Student: The target is a DUF1934 domain-containing protein from Paenibacillus, and the binder is a 93-residue helical minibinder.

Target sequence: MTDRAIVTISLRSDIDGEVEENVFQGEWFRKGGTVFILYQEDGEGGGSVRTMIRWRDGELSVTRRGDVESQQKFSAGARHTGHYESEHASFHLETDTRLLIVQFGDLAKAGPSEEQLRPELPMLLIWHYRLLVNDEPTGEFIIRLQAEELLT

Starting binder: MSSEQRKGYRLFDRLRGWFKRVLAKFILEGRGPTPEQAEVFQDYLALVKRLNRSFANGEASGEHFEAMKRLIAKAIAAGLDVTELEEALREAE

Co-folded model of the target and the binder:
Amino acid sequence: MTDRAIVTISLRSDIDGEVEENVFQGEWFRKGGTVFILYQEDGEGGGSVRTMIRWRDGELSVTRRGDVESQQKFSAGARHTGHYESEHASFHLETDTRLLIVQFGDLAKAGPSEEQLRPELPMLLIWHYRLLVNDEPTGEFIIRLQAEELLT
Amino acid sequence: MSSEQRKGYRLFDRLRGWFKRVLAKFILEGRGPTPEQAEVFQDYLALVKRLNRSFANGEASGEHFEAMKRLIAKAIAAGLDVTELEEALREAE
């Protein structure tokens, strides 16, 4: 597997039992045990936001640039501060992460005790967290992201 | 609990669910709100603090129902999708 690929990103968001699903095309690459996932979303008003997801050593960060500037971090059992900024609104974010799972490749083919140290595709991320916006509990989220190589 | 109080509790639950999904889309997908939408978000956050306190004290009233209706009207004027709340509003009447 190469260090870089064009991927289909399947994102499933469960917000207090209400499920939404989205699909994006983006890029996946690895560098020194760090994984990056990049994709872009276009807004209705012609604006756009670029999203970067970074994973390294059990920590996940989600960064947005463009019409929105934001950053959130997640790691199992930890609380992180983050921020959200746009032209008309600023929020202080906190994420209280209960669970973060990452899987690389087809784990059914790996040995029972084999530690998977090298990132590869397909990739699965699942994280479960509580979100606070300006110190107000806003909800509980379970996010599932799957990245699969798009063969052309 | 009065019929009016029951309607207030049900609308509040639906409003919370709606706001979570709206806010999640702005935060998770990185969309930027308009000034009118940003005001709705700030008003919601203030209202939810007040309602949580009032419901914990057993003090929910018609005032809280009207405050929620005003917020929903403001959300409509700001161009937010309130389709999910339309049924709850009809049921609360």
């Amino acid at each position: 597997m190469t260090d870089r690929a064009i991927v289909t990103i399947s994102l499933r968001s469960d917000i207090d039992g209400e499920v939404e699903e989205n699909v994006f095309q983006g890029e996946w690459f690895r560098k020194g045990g760090t994984v990056f996932i990049l994709y872009q979303e276009d807004g209705e008003g012609g604006g756009s936001v670029r999203t970067m997801i970074r994973w390294r050593d059990g920590e996940l960060s989600v960064t947005r640039r463009g019409d929105v500037e934001s950053q959130q971090k997640f790691s199992a059992g930890a609380r992180h501060t983050g921020h959200y900024e746009s032209e008309h609104a600023s929020f202080h974010l906190e994420t209280d992460t209960r669970l973060l799972i990452v899987q690389f490749g087809d784990l059914a083919k790996a040995g029972p005790s084999e530690e998977q140290l090298r990132p590869e595709l397909p990739m699965l991320l699942i994280w479960h967290y509580r979100l606070l916006v300006n110190d107000e509990p806003t909800g509980e989220f379970i996010i599932r992201l799957q990245a699969e190589e798009l063969l052309t | 609990m009065s019929s009016e109080q029951r309607k207030g509790y049900r609308l509040f639950d639906r409003l919370r669910g709606w706001f979570k999904r709206v806010l999640a889309k702005f935060i998770l997908e990185g969309r930027g709100p308009t000034p009118e939408q940003a005001e709705v978000f700030q008003d919601y956050l203030a209202l939810v603090k007040r309602l949580n306190r009032s419901f914990a004290n057993g003090e929910a009233s018609g005032e809280h129902f009207e405050a929620m209706k005003r917020l929903i009207a403001k959300a409509i004027a700001a161009g937010l999708d309130v389709t999910e709340l339309e049924e709850a509003l009809r049921e609360a009447e």

Where do they meet?

Tutor: The site is mostly beta strands, where the target's Tyr84, Leu93, Val133 and Phe141 offer a hydrophobic surface, with charged Glu20 and Arg64 nearby. The binder's first helix and the following loop lie against it, while its second helix meets target His88. All structures and binding effects here come from computation, not measurement.

Student: What does K25I do in the first helix?

Tutor: It is predicted to be tolerated, without benefit. Lys25 forms a salt bridge with target Glu20, whereas isoleucine finds no steady partner. New hydrophobic contacts from binder Ala24 and Leu45 may offset the loss. The starting design stays.

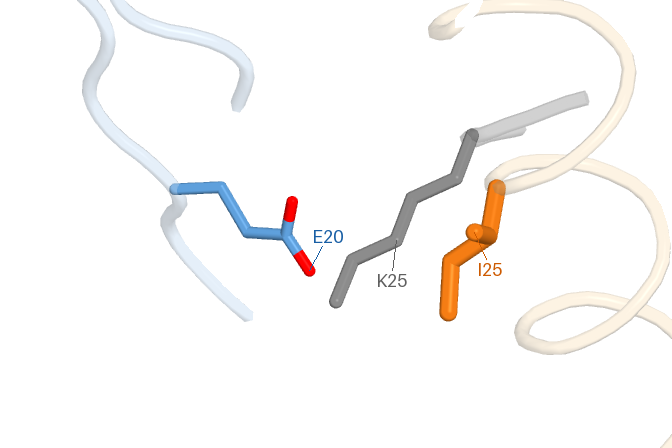
K25I beside target Glu20, with the old side chain gray, the new one orange and target residues blue. In every panel, a dashed line is a polar contact in that particular model; the discussion ignores those that don't recur across predictions.

Student: How about L23Y, R31Q and K49Q together?

Tutor: That design underperforms in silico and is dropped. In the first helix, Tyr23 trades target Val133 for Phe91 and Thr138. In the loop, Gln31 bonds to the backbone of target Glu44, giving up Arg31's backbone hydrogen bond to target Tyr84. Gln49, in the second helix, only grazes target Glu136. The lost bond may matter, but no single change can be blamed.

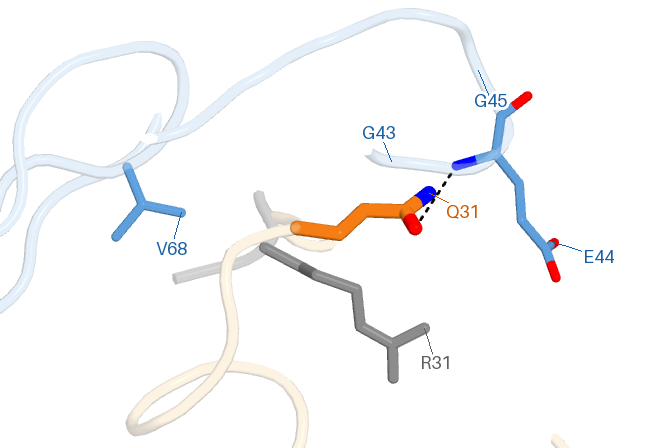
R31Q with target Gly43, Glu44, Gly45 and Val68.

Student: And G32I, in the loop?

Tutor: Predicted affinity is about the same, so glycine stays. Gly32 only brushes target Val68, Tyr84 and Ser86, while isoleucine rests against Asp67 and Val68. The extra contact brings no evident advantage.

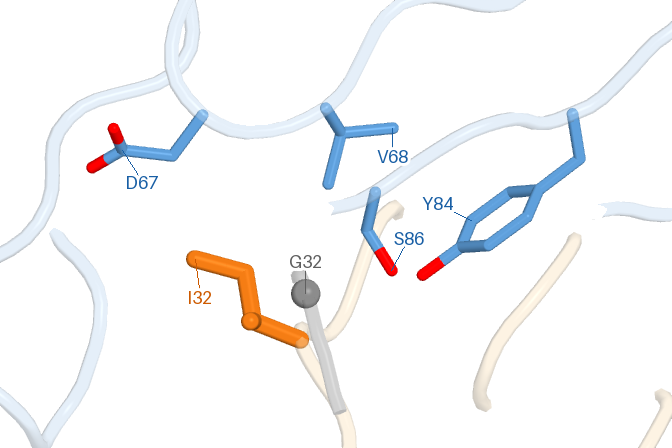
G32I with target Asp67, Val68, Tyr84 and Ser86.

Student: What happens with L23V?

Tutor: This change is predicted to be tolerated, and is not kept. The shorter valine almost loses leucine's contact with target Val133, suggesting that this contact is not essential, although binder Ala24 and Leu28 gain packing elsewhere.

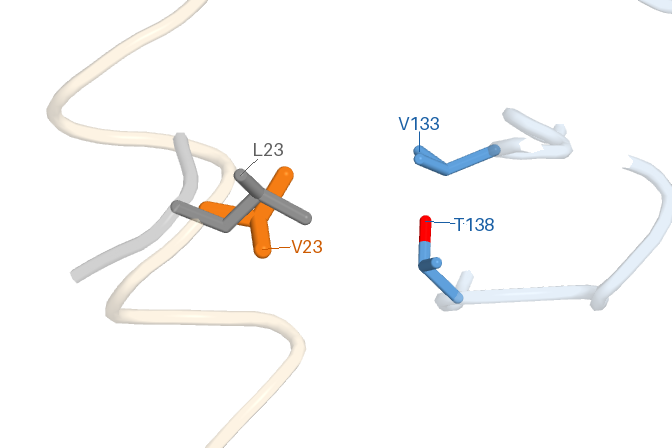
L23V near target Val133 and Thr138.

Student: What about G32A?

Tutor: It outperforms the start in silico and becomes the best design so far. Alanine replaces glycine's glancing contacts with packing against target Asp67. Isoleucine reaches that residue too, so contact alone is no explanation. Perhaps a methyl group steadies the loop without the cost of fitting a bulky side chain.

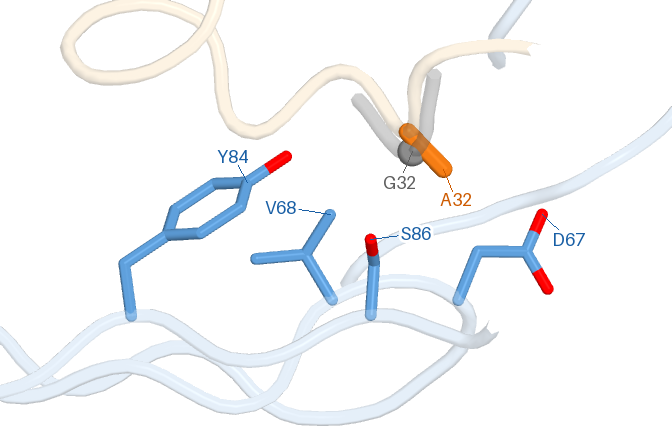
G32A with target Asp67, Val68, Tyr84 and Ser86.

Student: With Ala32 in place, how does L28Q fare?

Tutor: It is neutral in silico, and leucine stays. Glutamine keeps this first-helix position's backbone hydrogen bond to target Arg64, exchanges packing against Ile15 for Phe141, and bonds to Tyr129. That new bond may repay the cost of placing an amide among hydrophobic residues.

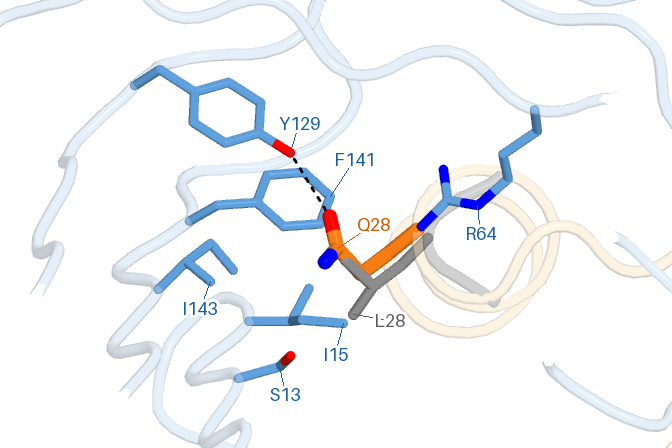
L28Q among target Ile15, Arg64, Tyr129 and Phe141.

Student: And the combination of R21G, I27V and G30Y?

Tutor: It is predicted to destabilize the complex severely, and is discarded. In the first helix, Gly21 loses arginine's contact with target Glu18, and Val27 still meets target Leu93 and Leu131 but no longer Tyr84. In the loop, Tyr30 presses against target Glu41 and Arg64, bonding to the latter, which glycine only skims. Binder positions 27 and 28 both lose their backbone hydrogen bonds to Arg64. That is a plausible cause, though the three changes cannot be separated.

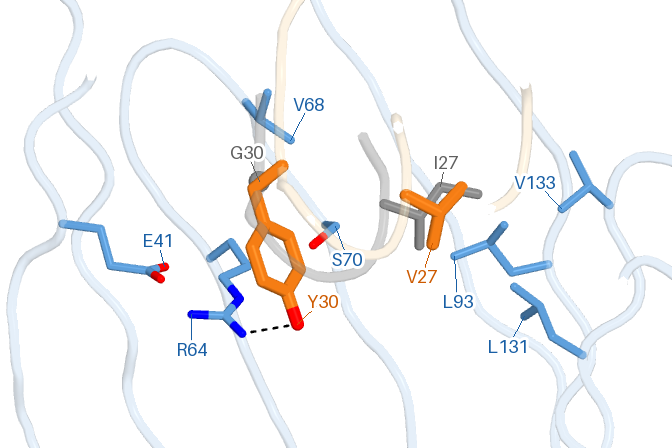
I27V and G30Y with target Glu41, Arg64, Leu93 and Leu131.

Student: What does K20N do?

Tutor: Affinity is expected to hold roughly steady, so it is not adopted. In the first helix, Lys20's salt bridge to target Asp16 becomes a hydrogen bond. Asparagine stays against target Thr138 and also bonds to its backbone, apparently an even trade.

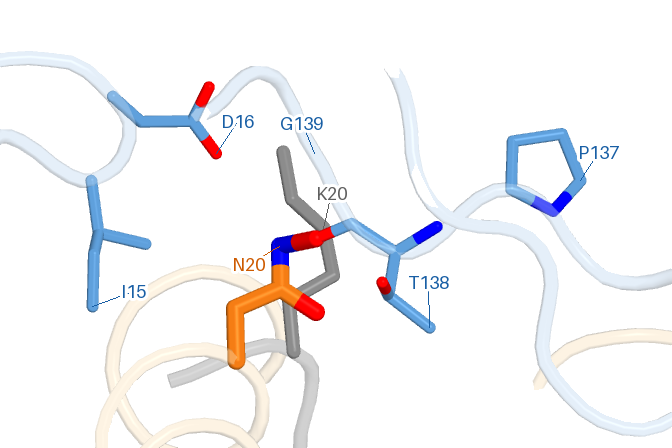
K20N near target Asp16 and Thr138.

Student: How about G30M, P35H and V48Y?

Tutor: Together they are expected to reduce affinity, and none is kept. In the second helix, His35 and Tyr48 retain their predecessors' target partners, His88 and Glu136. Met30 fills space beside target Val49, Arg64 and Val68, and the backbone bonds from binder Ile27 and Leu28 to Arg64 disappear again. Both designs that enlarge Gly30 share this loss, which suggests that bulk there disturbs Arg64, although neither isolates the change.

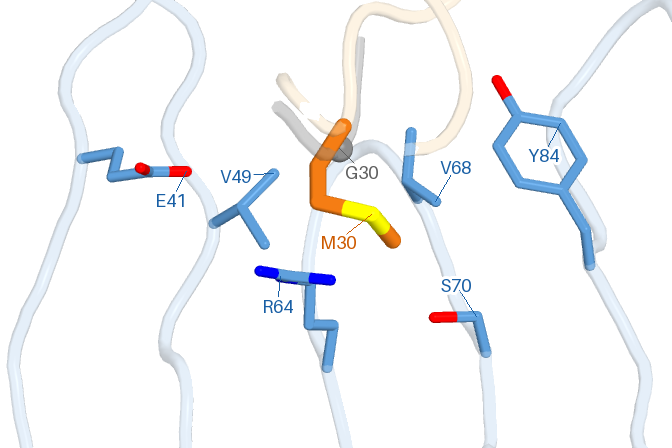
G30M with target Val49, Arg64 and Val68.

Student: And P35A alone?

Tutor: It is predicted to be tolerated, with no gain, so proline remains. Both residues lie against target His88, so that contact seems not to need proline's ring.

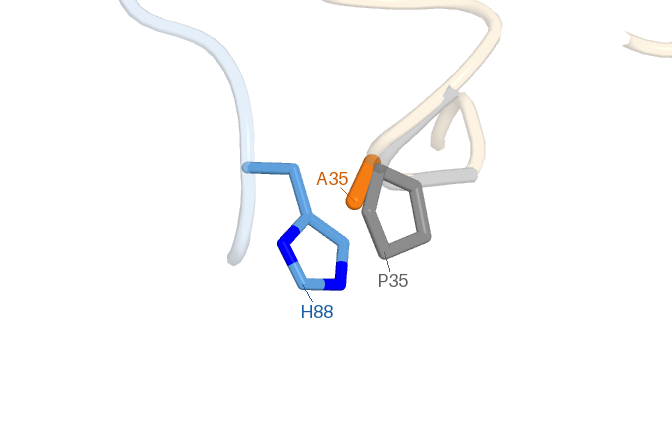
P35A beside target His88.

Student: What comes of K25R?

Tutor: It is predicted to stabilize the complex and joins Ala32 in the best design so far. Arginine preserves the salt bridge to target Glu20, adds hydrogen bonds to Ser13 and the backbone of Glu18, and lies along Ile15 and Glu20. Its broad guanidinium group can engage several partners at once. Since isoleucine loses the salt bridge with little effect, these additions probably explain the gain.

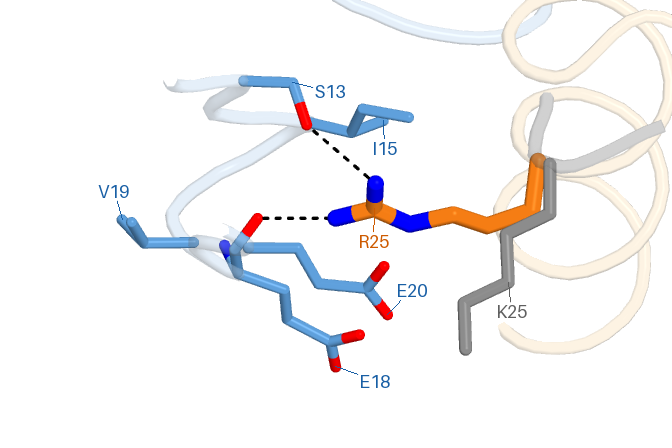
K25R with target Ser13, Ile15, Glu18 and Glu20.

Student: How does K20S compare with that design?

Tutor: It is expected to enhance affinity and is carried forward. Serine touches target Thr138, as lysine does here. Binder Ala24 gains contact with Thr138, while binder Phe41 loses target Phe91. These contacts do not clearly explain why serine helps when asparagine does not.

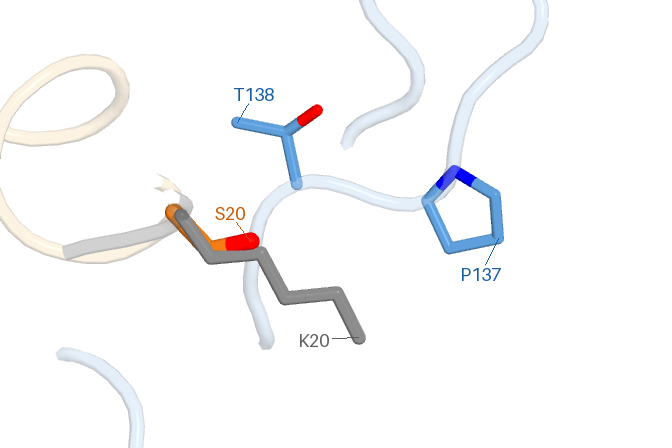
K20S near target Pro137 and Thr138.

Student: What about A24G, in the first helix?

Tutor: It ties with the best design so far in silico, so alanine stays. Its methyl group sits against target Ile15, Thr138 and Phe141, whereas glycine hardly reaches Ile15 and Phe141. That packing appears dispensable.

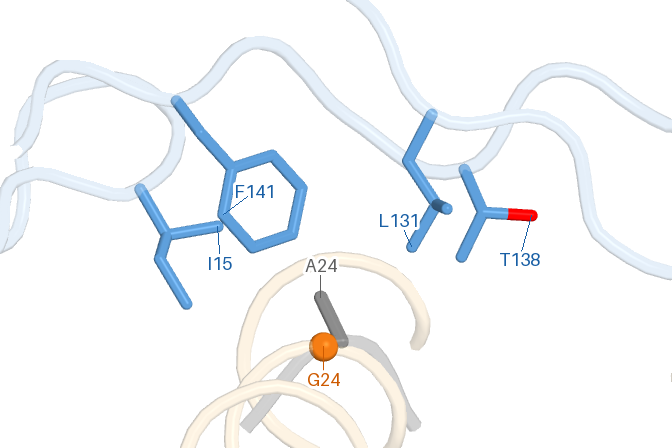
A24G with target Ile15, Leu131, Thr138 and Phe141.

Student: And A24G together with S54A and I76K?

Tutor: This combination is predicted to be advantageous, and all three are kept. Gly24 again makes only faint contact. Positions 54 and 76, in the second and third helices, have no steady target contact before or after. Because A24G alone is neutral, the gain seems to need one or both of the others, perhaps through the binder's own fold. The interface contacts do not account for it.

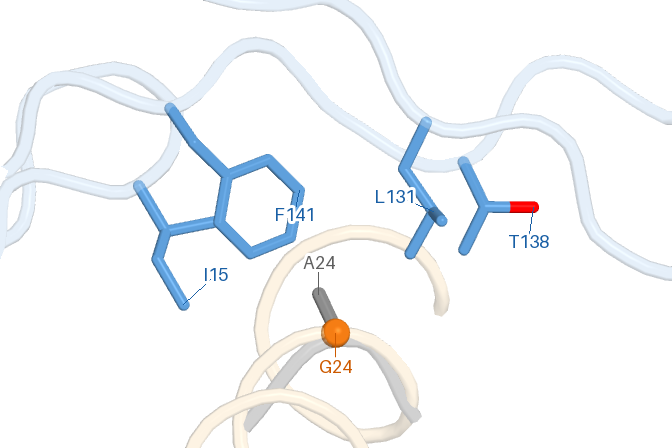
A24G in the combined design, with target Ile15, Leu131, Thr138 and Phe141.

Student: What does N52E do in the second helix?

Tutor: It is predicted to be tolerated, but is not kept. Asn52's hydrogen bond to target Glu136 gives way to two neighboring negative charges. Water may screen the repulsion.

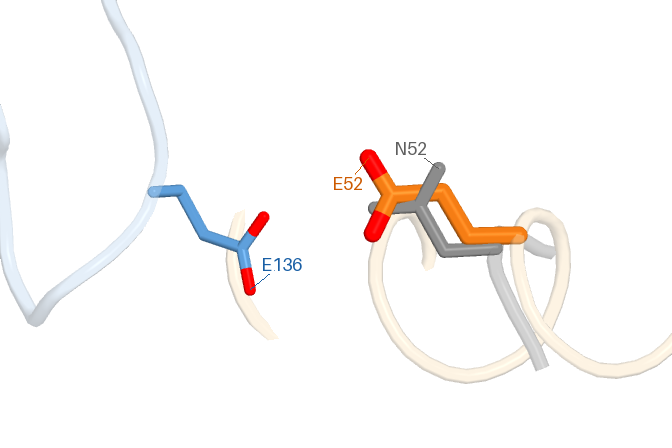
N52E beside target Glu136.

Student: Which design is best overall?

Tutor: The one carrying K20S, A24G, K25R, G32A, S54A and I76K. It outperforms the start by a wide margin in silico, and its interface is predicted with confidence.

Its sequence: MSSEQRKGYRLFDRLRGWFSRVLGRFILEGRAPTPEQAEVFQDYLALVKRLNRAFANGEASGEHFEAMKRLIAKAKAAGLDVTELEEALREAE

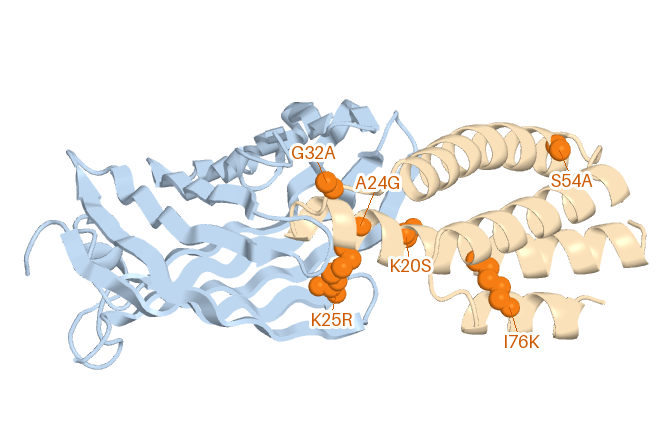
The whole final complex, with the target pale blue, the binder pale orange and side chains that differ from the start as orange spheres.

Student: What does this target want from a binder?

Tutor: The predictions favor a hydrophobic face against the strands. Binder Ile27 covers target Tyr84, Leu93, Leu131 and Val133; binder Leu28 meets Ile15, Phe141 and Ile143; and binder Leu23 and Leu45 share Phe91 and Val133. There is some latitude, since valine at 23 or glutamine at 28 is tolerated. Backbone hydrogen bonds tie binder positions 27 and 28 to target Arg64, and position 31 to target Tyr84.

Around that core, the predictions favor arginine at binder position 25 for its polar network, serine at 20 and alanine at 32. They argue against combinations that put bulk at Gly30 or give up those backbone bonds, even when the new side chains make contacts of their own.